# Replacements in a minibinder against an alphaproteobacterial sulfotransferase

Target sulfotransferase: MSTSPNCSWHRPKRGLRSRSPDRKDASMTTILYILGSTRSGTSALRNAIAGTRYKGYGEGHLVPILSEIIASVRRNGQSGIGANIPGNGLSSLKPDDLIKTLFAGYEAYLADQLKATHIVDKTPTIAPIFAAPDLAAYHSKAKFIHCSRRHLDNIQSKVKKFPDKSLENHAREWTDCHQAWFAARNTLEAQGQDFLEINFYEMAADPAGAAKKIGDYLELDDAEITYVESYLLSQRPQANKDRDLTQFLKLSELPWDDADKRRFVEITSHVGSTLGYGLEHYFQA

Starting minibinder, 90 residues: MSRERFRRSSDSFLDFLKERYRLSDDEADELADRLADEFADEPSERILSEFALGFMRGVATGNYRPPADLSGENRRLYRRFVRFVQRFVR

A model of the two together, with the target as the first chain:
Amino acid sequence: MSTSPNCSWHRPKRGLRSRSPDRKDASMTTILYILGSTRSGTSALRNAIAGTRYKGYGEGHLVPILSEIIASVRRNGQSGIGANIPGNGLSSLKPDDLIKTLFAGYEAYLADQLKATHIVDKTPTIAPIFAAPDLAAYHSKAKFIHCSRRHLDNIQSKVKKFPDKSLENHAREWTDCHQAWFAARNTLEAQGQDFLEINFYEMAADPAGAAKKIGDYLELDDAEITYVESYLLSQRPQANKDRDLTQFLKLSELPWDDADKRRFVEITSHVGSTLGYGLEHYFQA
Amino acid sequence: MSRERFRRSSDSFLDFLKERYRLSDDEADELADRLADEFADEPSERILSEFALGFMRGVATGNYRPPADLSGENRRLYRRFVRFVQRFVR
């Protein structure tokens, strides 16, 4: 039998597919999670995607609820009366199937509220990053885009946007979010789950290329890809009205004192090096 | 490390806990003080940041097992750190 990859899931004969597919759970709702630390381009990306078949709120912040559902089922399945006595609820049910069923209800509710079959969730905190492997396992169809931005640029933006937090606080948040992503990415790869990684500078320097990558991953049509490109083009001056987005900011150019610059390097450098940002990006030679 | 250093290096973690568990400013300050009493002298600041990261993963996933790269006393201290924070935020 020739097993061309393009033909495997469609049989011409309707009678031979006698079992009912699970159409409500598997085929109707796709959820995209936009992941990344704040100030990494997640808002521009979310807004571009929300102009396509994908719909969503400005920021979701719903993953903590989903995390509690998972944790509660796992916890009670290990040590509760319902789990330890034959014939009781959790001893009789498959925990993963219960969680998937609850996630299907969540998906159906969001799809109804947003009037969409494609949902985008942007929650630029660490929790959805850590949760991504579970989200992939329990949603009917999950997609993930991780946005990154160089530590110096991200943290400078954080200091400007959120002046009530210290530079050290911002540096730790950036570092922790990327470490969380490295761990989640390894697990997603082991699960066979696809994801897209995109950096801030790709979107700024090559909006057409970024839109094609996003569109190919999200299976967008040509009109939607054109919309994403046009949106990203419109945001380039607004994304950094104080500095050219293609110019690398150097640590020596910042009005931070030497102690703050040292703490920045101490906190961020190991992740920065992993991302390919060596010391030559920080200091004059 | 000093208690002031400990508090400053823990600010991001304490912010996470405040949001997740709806802690008041007073409750977060109390947690910071108790954590410093218990952990400021051991382990190092870098290892404490790994403990915080592991806890945040635990909140997000339900998996509080020690990170695989922790060894020896740091795995035992991590388990104590997790229990300590969990009892406080319960």
């Amino acid at each position: 039998m020739s097993t061309s990859p393009n033909c495997s899931w469609h049989r011409p004969k309707r009678g031979l597919r006698s079992r009912s597919p699970d159409r409500k759970d598997a085929s109707m709702t796709t959820i995209l999670y936009i992941l990344g630390s704040t100030r990494s381009g997640t808002s521009a990306l979310r807004n571009a995607i929300a102009g396509t078949r994908y719909k969503g709120y400005g920021e979701g912040h719903l993953v903590p609820i989903l995390s509690e559902i998972i944790a509660s089922v796992r916890r009670n399945g290990q040590s509760g009366i319902g789990a330890n006595i034959p014939g009781n609820g959790l001893s009789s049910l498959k925990p993963d199937d219960l969680i998937k069923t609850l996630f299907a209800g969540y998906e159906a509710y969001l799809a109804d509220q947003l009037k969409a079959t494609h949902i985008v969730d942007k929650t630029p905190t660490i929790a959805p990053i850590f949760a991504a492997p579970d989200l992939a396992a329990y949603h009917s169809k999950a997609k993930f885009i991780h946005c990154s931005r160089r530590h110096l640029d991200n943290i400078q933006s954080k200091v400007k946007k959120f002046p009530d937090k210290s530079l050290e606080n911002h540096a730790r948040e950036w570092t922790d979010c990327h470490q969380a992503w490295f761990a989640a990415r390894n697990t997603l790869e082991a699960q066979g789950q696809d994801f897209l990684e995109i950096n801030f500078y790709e979107m700024a320097a090559d909006p057409a290329g970024a839109a094609k990558k996003i569109g190919d991953y999200l299976e967008l049509d040509d009109a939607e890809i054109t919309y994403v490109e046009s949106y990203l083009l419109s945001q380039r001056p607004q994304a950094n009205k104080d500095r050219d987005l293609t110019q690398f900011l150097k640590l020596s150019e910042l009005p931070w004192d030497d102690a703050d610059k040292r703490r920045f390097v101490e906190i961020t450098s190991h992740v920065g090096s992993t991302l390919g940002y060596g010391l030559e990006h920080y200091f004059q030679a | 490390m000093s208690r002031e250093r400990f508090r400053r290096s823990s600010d991001s973690f304490l912010d996470f806990l405040k949001e997740r568990y709806r802690l008041s400013d007073d409750e977060a300050d109390e947690l910071a003080d108790r954590l410093a009493d218990e952990f400021a002298d051991e382990p190092s600041e870098r290892i404490l940041s790994e403990f915080a990261l592991g806890f945040m993963r635990g909140v997000a996933t339900g998996n509080y097992r020690p990170p695989a790269d922790l060894s020896g006393e740091n795995r035992r201290l991590y388990r104590r750190f997790v229990r300590f924070v969990q009892r406080f935020v319960r």

The site on the target had a hydrophobic patch, formed by Ile126, Ala127 and Phe130, beside a polar stretch that included Glu168, Asn169, Arg172 and Asp176. Target Ser67, Glu68, Arg74 and Arg263 offered further polar contacts. The binder met this surface with helices 1 and 3.

Nothing here was measured: the structures were computed, and every statement about binding was inferred from them. Each mutant was compared with the parent sequence, meaning the best design up to that point.

## Helices 1 and 3 across the site

The first mutant, Arg5Glu with Thr61Lys, was predicted to bind far worse. Binder Arg5, on helix 1, had formed a salt bridge with target Glu168, while Thr61, on helix 3, had made a backbone hydrogen bond to target Arg74. The mutant could not be placed reliably on the target. Each replacement may have brought like charges together, but their effects could not be separated.

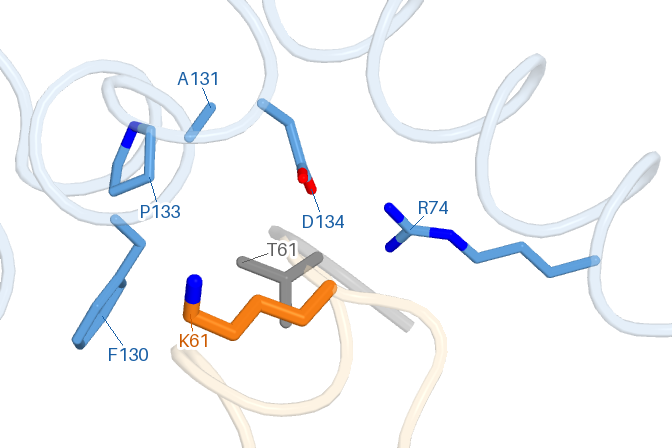
Thr61Lys is shown with the old side chain in gray, the new one in orange and target residues, including Arg74, Phe130 and Asp134, in blue. These views use one predicted model apiece and draw its polar contacts as dashes; the discussion ignores those that don't recur across predictions.

Ser12Arg with Arg57Tyr was predicted to be tolerated, without a gain, so the parent sequence stayed. Binder Ser12 had rested against target Arg172; arginine kept that contact, reached Glu173 and formed a salt bridge with Asp176. Binder Tyr57 lay against target Phe130 as Arg57 had, and binder Asp11 gained a hydrogen bond to target Asn169. However, binder Phe16 and Met56 lost contact with target Ile126, as did binder Ala60 with target Ala127. The lost hydrophobic packing plausibly offset the polar gains.

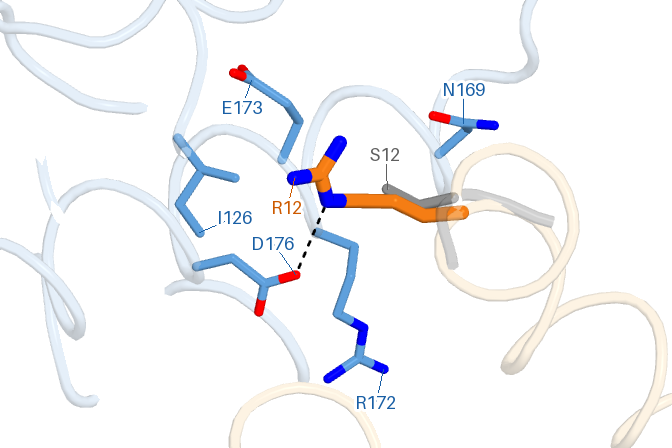
Ser12Arg is shown with target Ile126, Asn169, Arg172, Glu173 and Asp176.

Predicted binding was much weaker for Ser9Val with Arg20Gly. On binder helix 1, Ser9 had only grazed target Glu168, whereas Arg20 had formed a salt bridge with target Glu68. No dependable complex emerged. Glycine cannot make that bridge and tends to loosen helices, which made it a likely contributor, although valine was not tested alone.

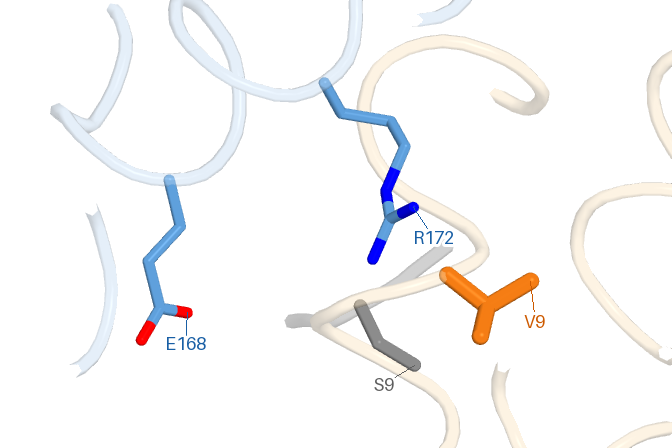
Ser9Val is shown with target Glu168 and Arg172.

The single replacement Met56Asp was strongly disfavored by the calculation. Binder Met56 had extended from helix 3 onto target Ile126 and Phe130, and with aspartate the binding mode became uncertain. A short, charged side chain probably covered this hydrophobic patch poorly and would have been costly to strip of water.

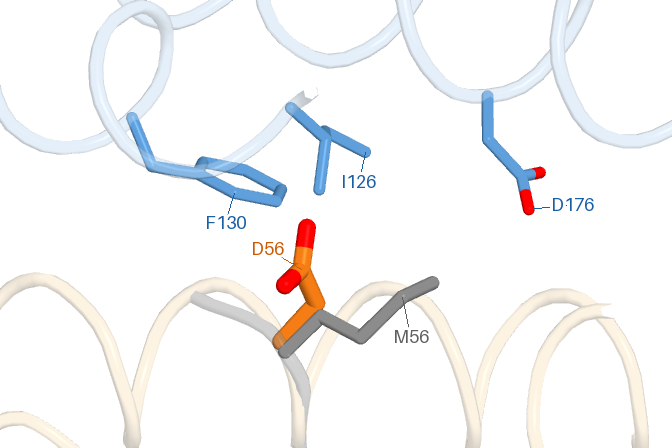
Met56Asp is overlaid on the parent's pose, with target Ile126, Phe130 and Asp176.

## The polar stretch and its neighbors

Ser12Gln with Phe16Tyr was expected to reduce affinity sharply. Binder Ser12 had touched target Arg172, and binder Phe16 had leaned on target Ile126. The model was too uncertain to assign new contacts. Tyrosine may have pushed a hydroxyl into a nonpolar contact, though glutamine could also have contributed.

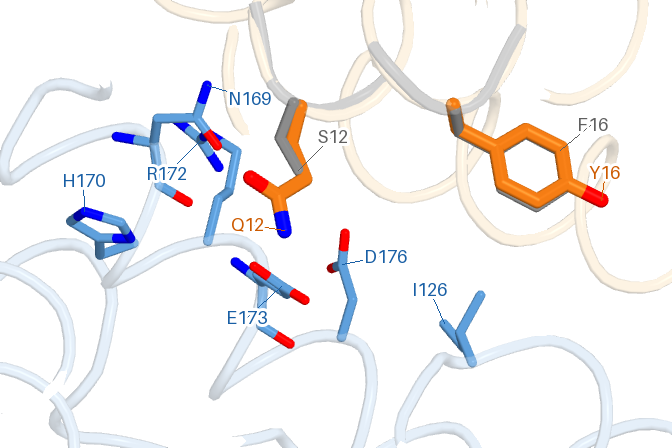
Ser12Gln and Phe16Tyr are overlaid on the parent's pose, with target residues including Ile126, Arg172 and Asp176.

Combining Arg5Tyr with Ser12Asn was predicted to be very damaging. Tyrosine removed the binder charge that had paired with target Glu168, asparagine altered the residue beside target Arg172, and no trustworthy arrangement resulted. Both mutants lacking Arg5 fared badly, suggesting that its salt bridge mattered, but each carried a second replacement.

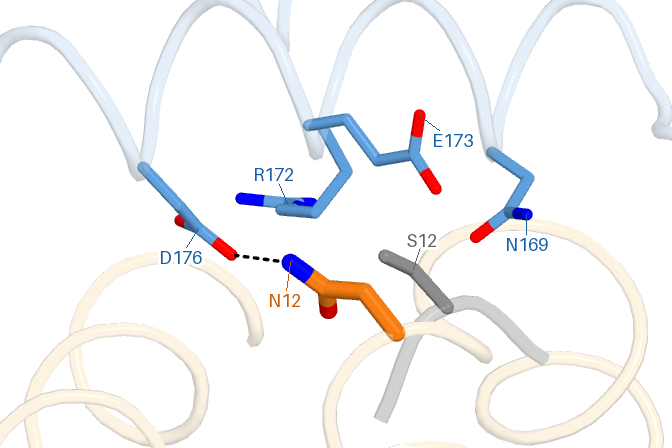
Ser12Asn is shown with target Asn169, Arg172, Glu173 and Asp176.

The Glu45Phe and Arg57Lys mutant was predicted to bind much worse. On binder helix 3, Glu45 had formed a salt bridge with target Arg263 despite lying near the like-charged target Glu168, and Arg57 had covered target Phe130. The mutant had no convincing placement. Losing the bridge may have outweighed any relief from repulsion, and lysine lacks the flat guanidinium group that suits an aromatic neighbor.

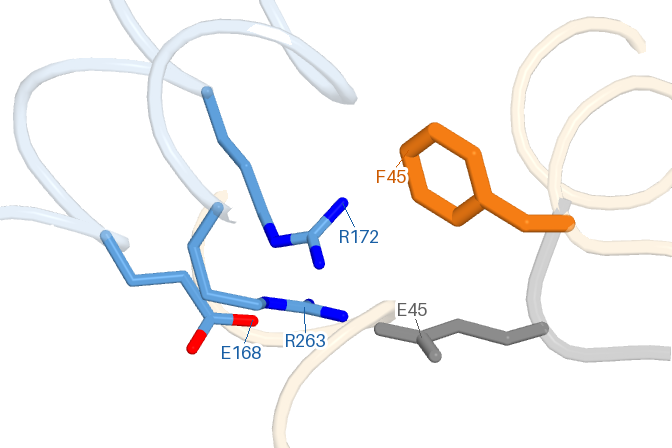
Glu45Phe is shown with target Glu168, Arg172 and Arg263.

The calculation heavily disfavored Arg8Leu with Asp15His. Binder Arg8 had shared target Glu168 with Arg5 as a salt-bridge partner, and binder Asp15 had hydrogen-bonded to target Asn169. The new interface could not be defined. Leucine cannot pair with a carboxylate, and histidine differs from aspartate in shape and charge, so either could have unsettled helix 1.

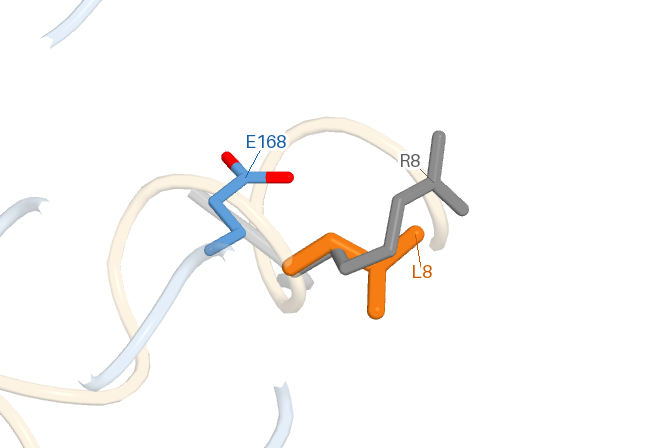
Arg8Leu is overlaid on the parent's pose, with target Glu168.

With Asp11Asn and Glu45Arg, predicted binding was far weaker. Binder Asp11 had rested on target Asn169, and binder Glu45 had paired with target Arg263. Although no reliable complex was obtained, the charge reversal offered an explanation, since an arginine there would face Arg263. A cost from neutralizing Asp11 could not be excluded. The starting design remained the parent sequence.

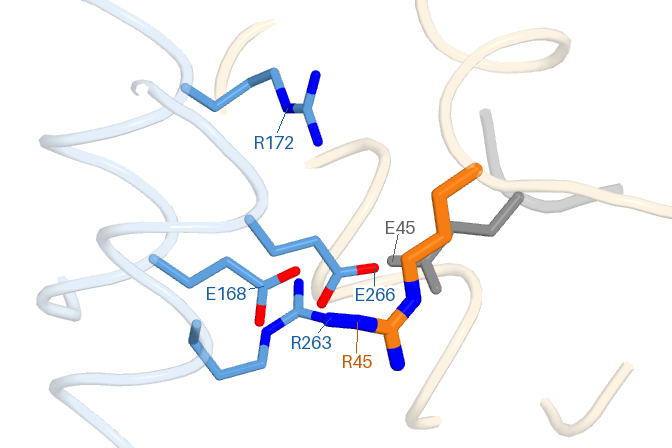
Glu45Arg is shown with target Glu168, Arg172, Arg263 and Glu266.

## Around target Phe130 and Asn169

Ala60Ser with Asp69Arg was expected to enhance affinity, and this mutant became the parent sequence. Binder Ala60 had made a backbone hydrogen bond to target Ser67 and touched Ala127. Serine kept both and also met target Phe130, suggesting that a slightly larger side chain still fitted near the end of helix 3. Binder position 69, in a loop, had no persistent target contact before or after. Its charge reversal could have acted indirectly, so neither replacement could take sole credit.

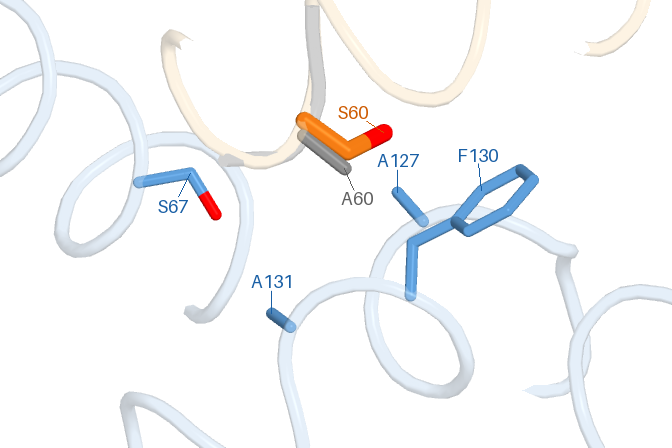
Ala60Ser is shown with target Ser67, Ala127, Phe130 and Ala131.

Against this parent, Asp15Gly with Glu45Gln was predicted to be severely damaging. Binder Asp15 had by then added a salt bridge with target Lys165 to its hydrogen bond with Asn169, while binder Glu45 still paired with target Arg263. The mutant lacked both carboxylates and found no well-defined position. The lost charge pairs, perhaps with a helix weakened by glycine, were a reasonable explanation.

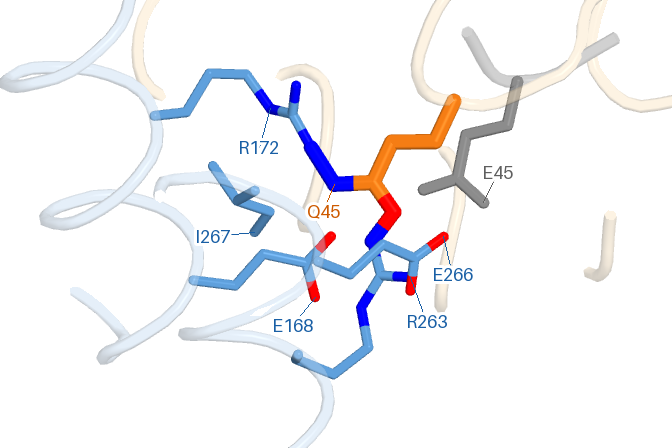
Glu45Gln is shown with target residues including Glu168, Arg172 and Arg263.

Asp11Glu with Ser12Tyr was favored by the calculation, and both were carried forward. In the parent, binder Asp11 had only brushed target Asn169; the longer glutamate lay against it and hydrogen-bonded to the side chain and backbone of target Ser166. Binder Tyr12 spread across target Arg172, Glu173 and Asp176, where serine had met only Arg172. Added reach probably helped at one or both positions. Size alone was no guarantee at position 12, given the earlier mutants containing arginine, glutamine or asparagine.

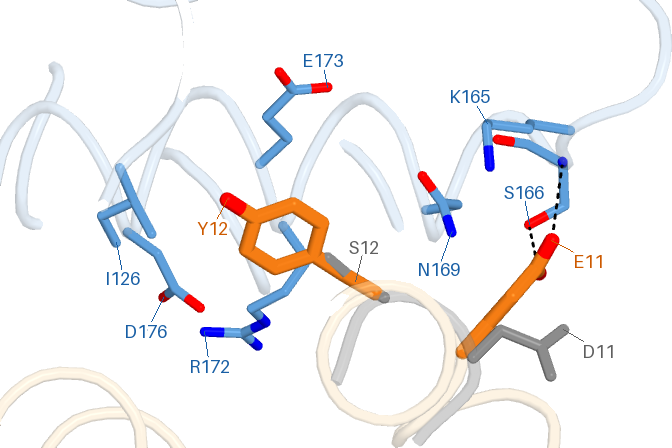
Ser12Tyr and Asp11Glu are shown with target residues including Ser166, Asn169, Arg172, Glu173 and Asp176.

Arg57Trp with Thr61Leu was expected to reduce affinity greatly. Both original binder residues had contacted target Phe130 in this parent, and Thr61 had retained its backbone hydrogen bond to target Arg74. The mutant's placement was unreliable. The bulkier pair may have crowded Phe130, but an aromatic ring at 57 was not clearly at fault, because tyrosine had appeared there in a tolerated mutant.

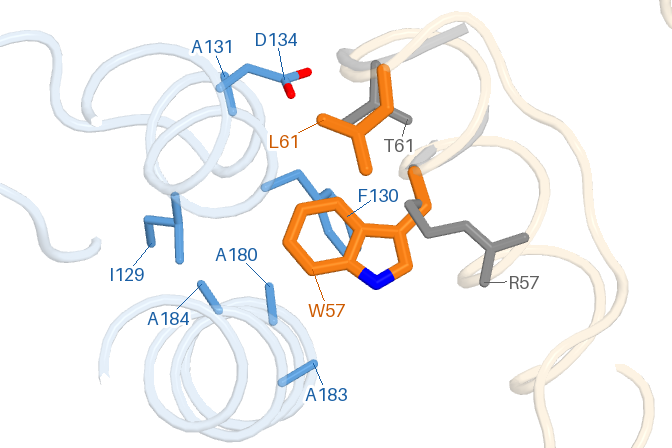
Arg57Trp and Thr61Leu are overlaid on the parent's pose, with target residues including Phe130, Ala131 and Asp134.

## The rim and positions beyond it

Ser49Gln alone left predicted binding about the same and was not kept. On binder helix 3, serine had scarcely reached target Arg172, whereas glutamine lay against it and formed a hydrogen bond. That bond may only have repaid the cost of displacing water and ordering a flexible side chain.

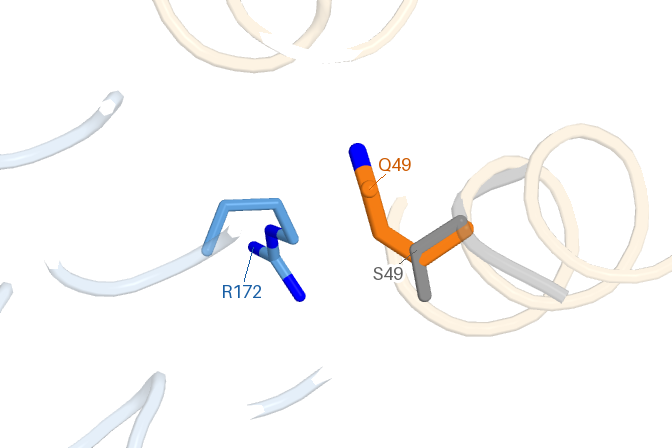
Ser49Gln is shown with target Arg172.

Ser9Tyr with Gly62Asn was predicted to bind far worse. Binder Ser9 and the loop residue Gly62 had made only glancing contact with target Glu168 and Ala71, respectively, and the mutant gave no credible complex. Those faint contacts did not explain the loss. Position 9 may have had little room, consistent with the valine mutant, or the loop may have needed glycine's flexibility.

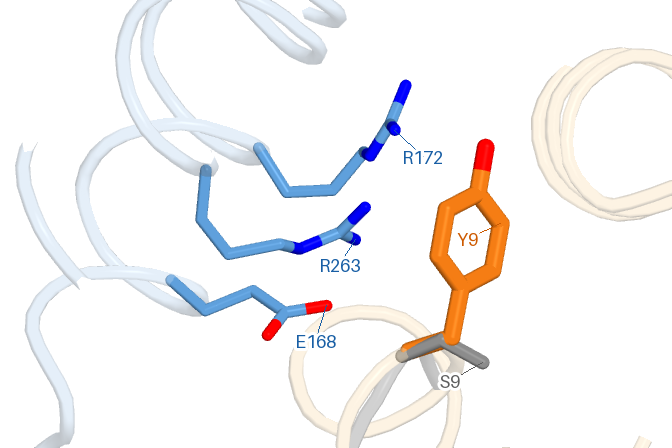
Ser9Tyr is overlaid on the parent's pose, with target Glu168, Arg172 and Arg263.

Phe51Ile alone was predicted to be advantageous and was kept. Neither side chain at this position in binder helix 3 made lasting contact with the target, but binder Met56 gained a contact with target Asp176. The benefit was presumably indirect, perhaps through a change in how the helix packed within the binder.

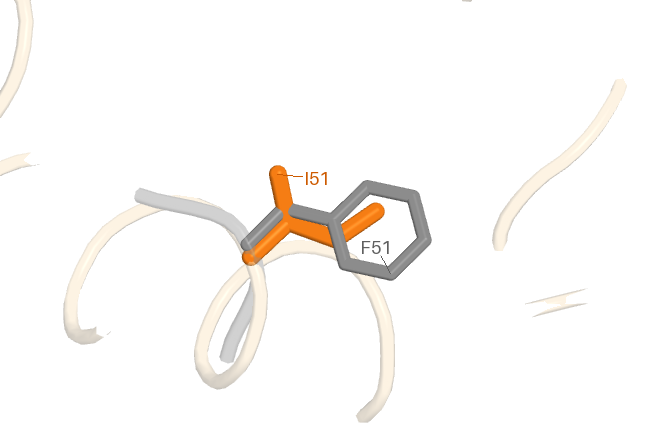
Phe51Ile is shown with no target residue close enough to draw.

## The whole interface

The best design carried Asp11Glu, Ser12Tyr, Phe51Ile, Ala60Ser and Asp69Arg, and its predicted binding was far stronger than that of the starting design, with a confidently modelled interface.

Final sequence: MSRERFRRSSEYFLDFLKERYRLSDDEADELADRLADEFADEPSERILSEIALGFMRGVSTGNYRPPARLSGENRRLYRRFVRFVQRFVR

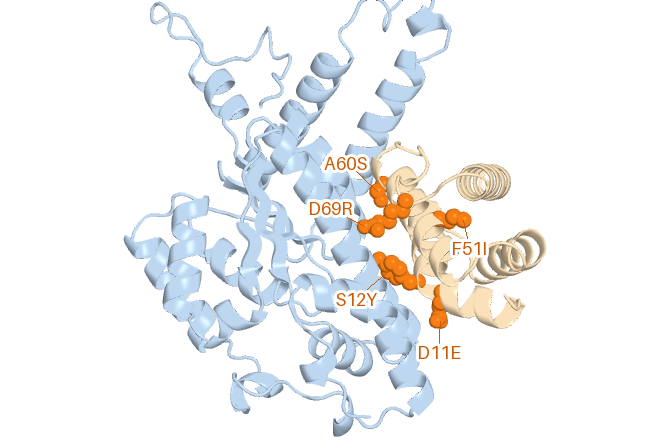
The final complex is shown with the target in pale blue, the binder in pale orange and side chains that differ from the start as orange spheres.

The predictions favored a binder that covered the hydrophobic patch and matched the charges around it. Binder Phe16 and Met56 supplied nonpolar contact with target Ile126, while Met56, Arg57 and the compact Ser60 and Thr61 met target Phe130. The case for a hydrophobic side chain was clearest at position 56. Nearby, binder Leu53 lay against target Asp176 and Gln179.

Among the polar contacts, the favored design placed positive residues at binder positions 5 and 8 for target Glu168, and at 20 for target Glu68. It used carboxylates at 15 for target Lys165 and Asn169, and at 45 for target Arg263. Glutamate at 11 reached target Ser166, and tyrosine at 12 covered the surface around target Arg172. Most of this evidence came from paired replacements, so individual assignments remained tentative.

The predictions argued against putting aspartate on the hydrophobic patch, removing or reversing paired charges, introducing glycine into helix 1, or enlarging positions 57 and 61 together. An extra hydrogen bond at the rim brought no predicted gain, whereas isoleucine at 51 was favored without any steady contact with the target.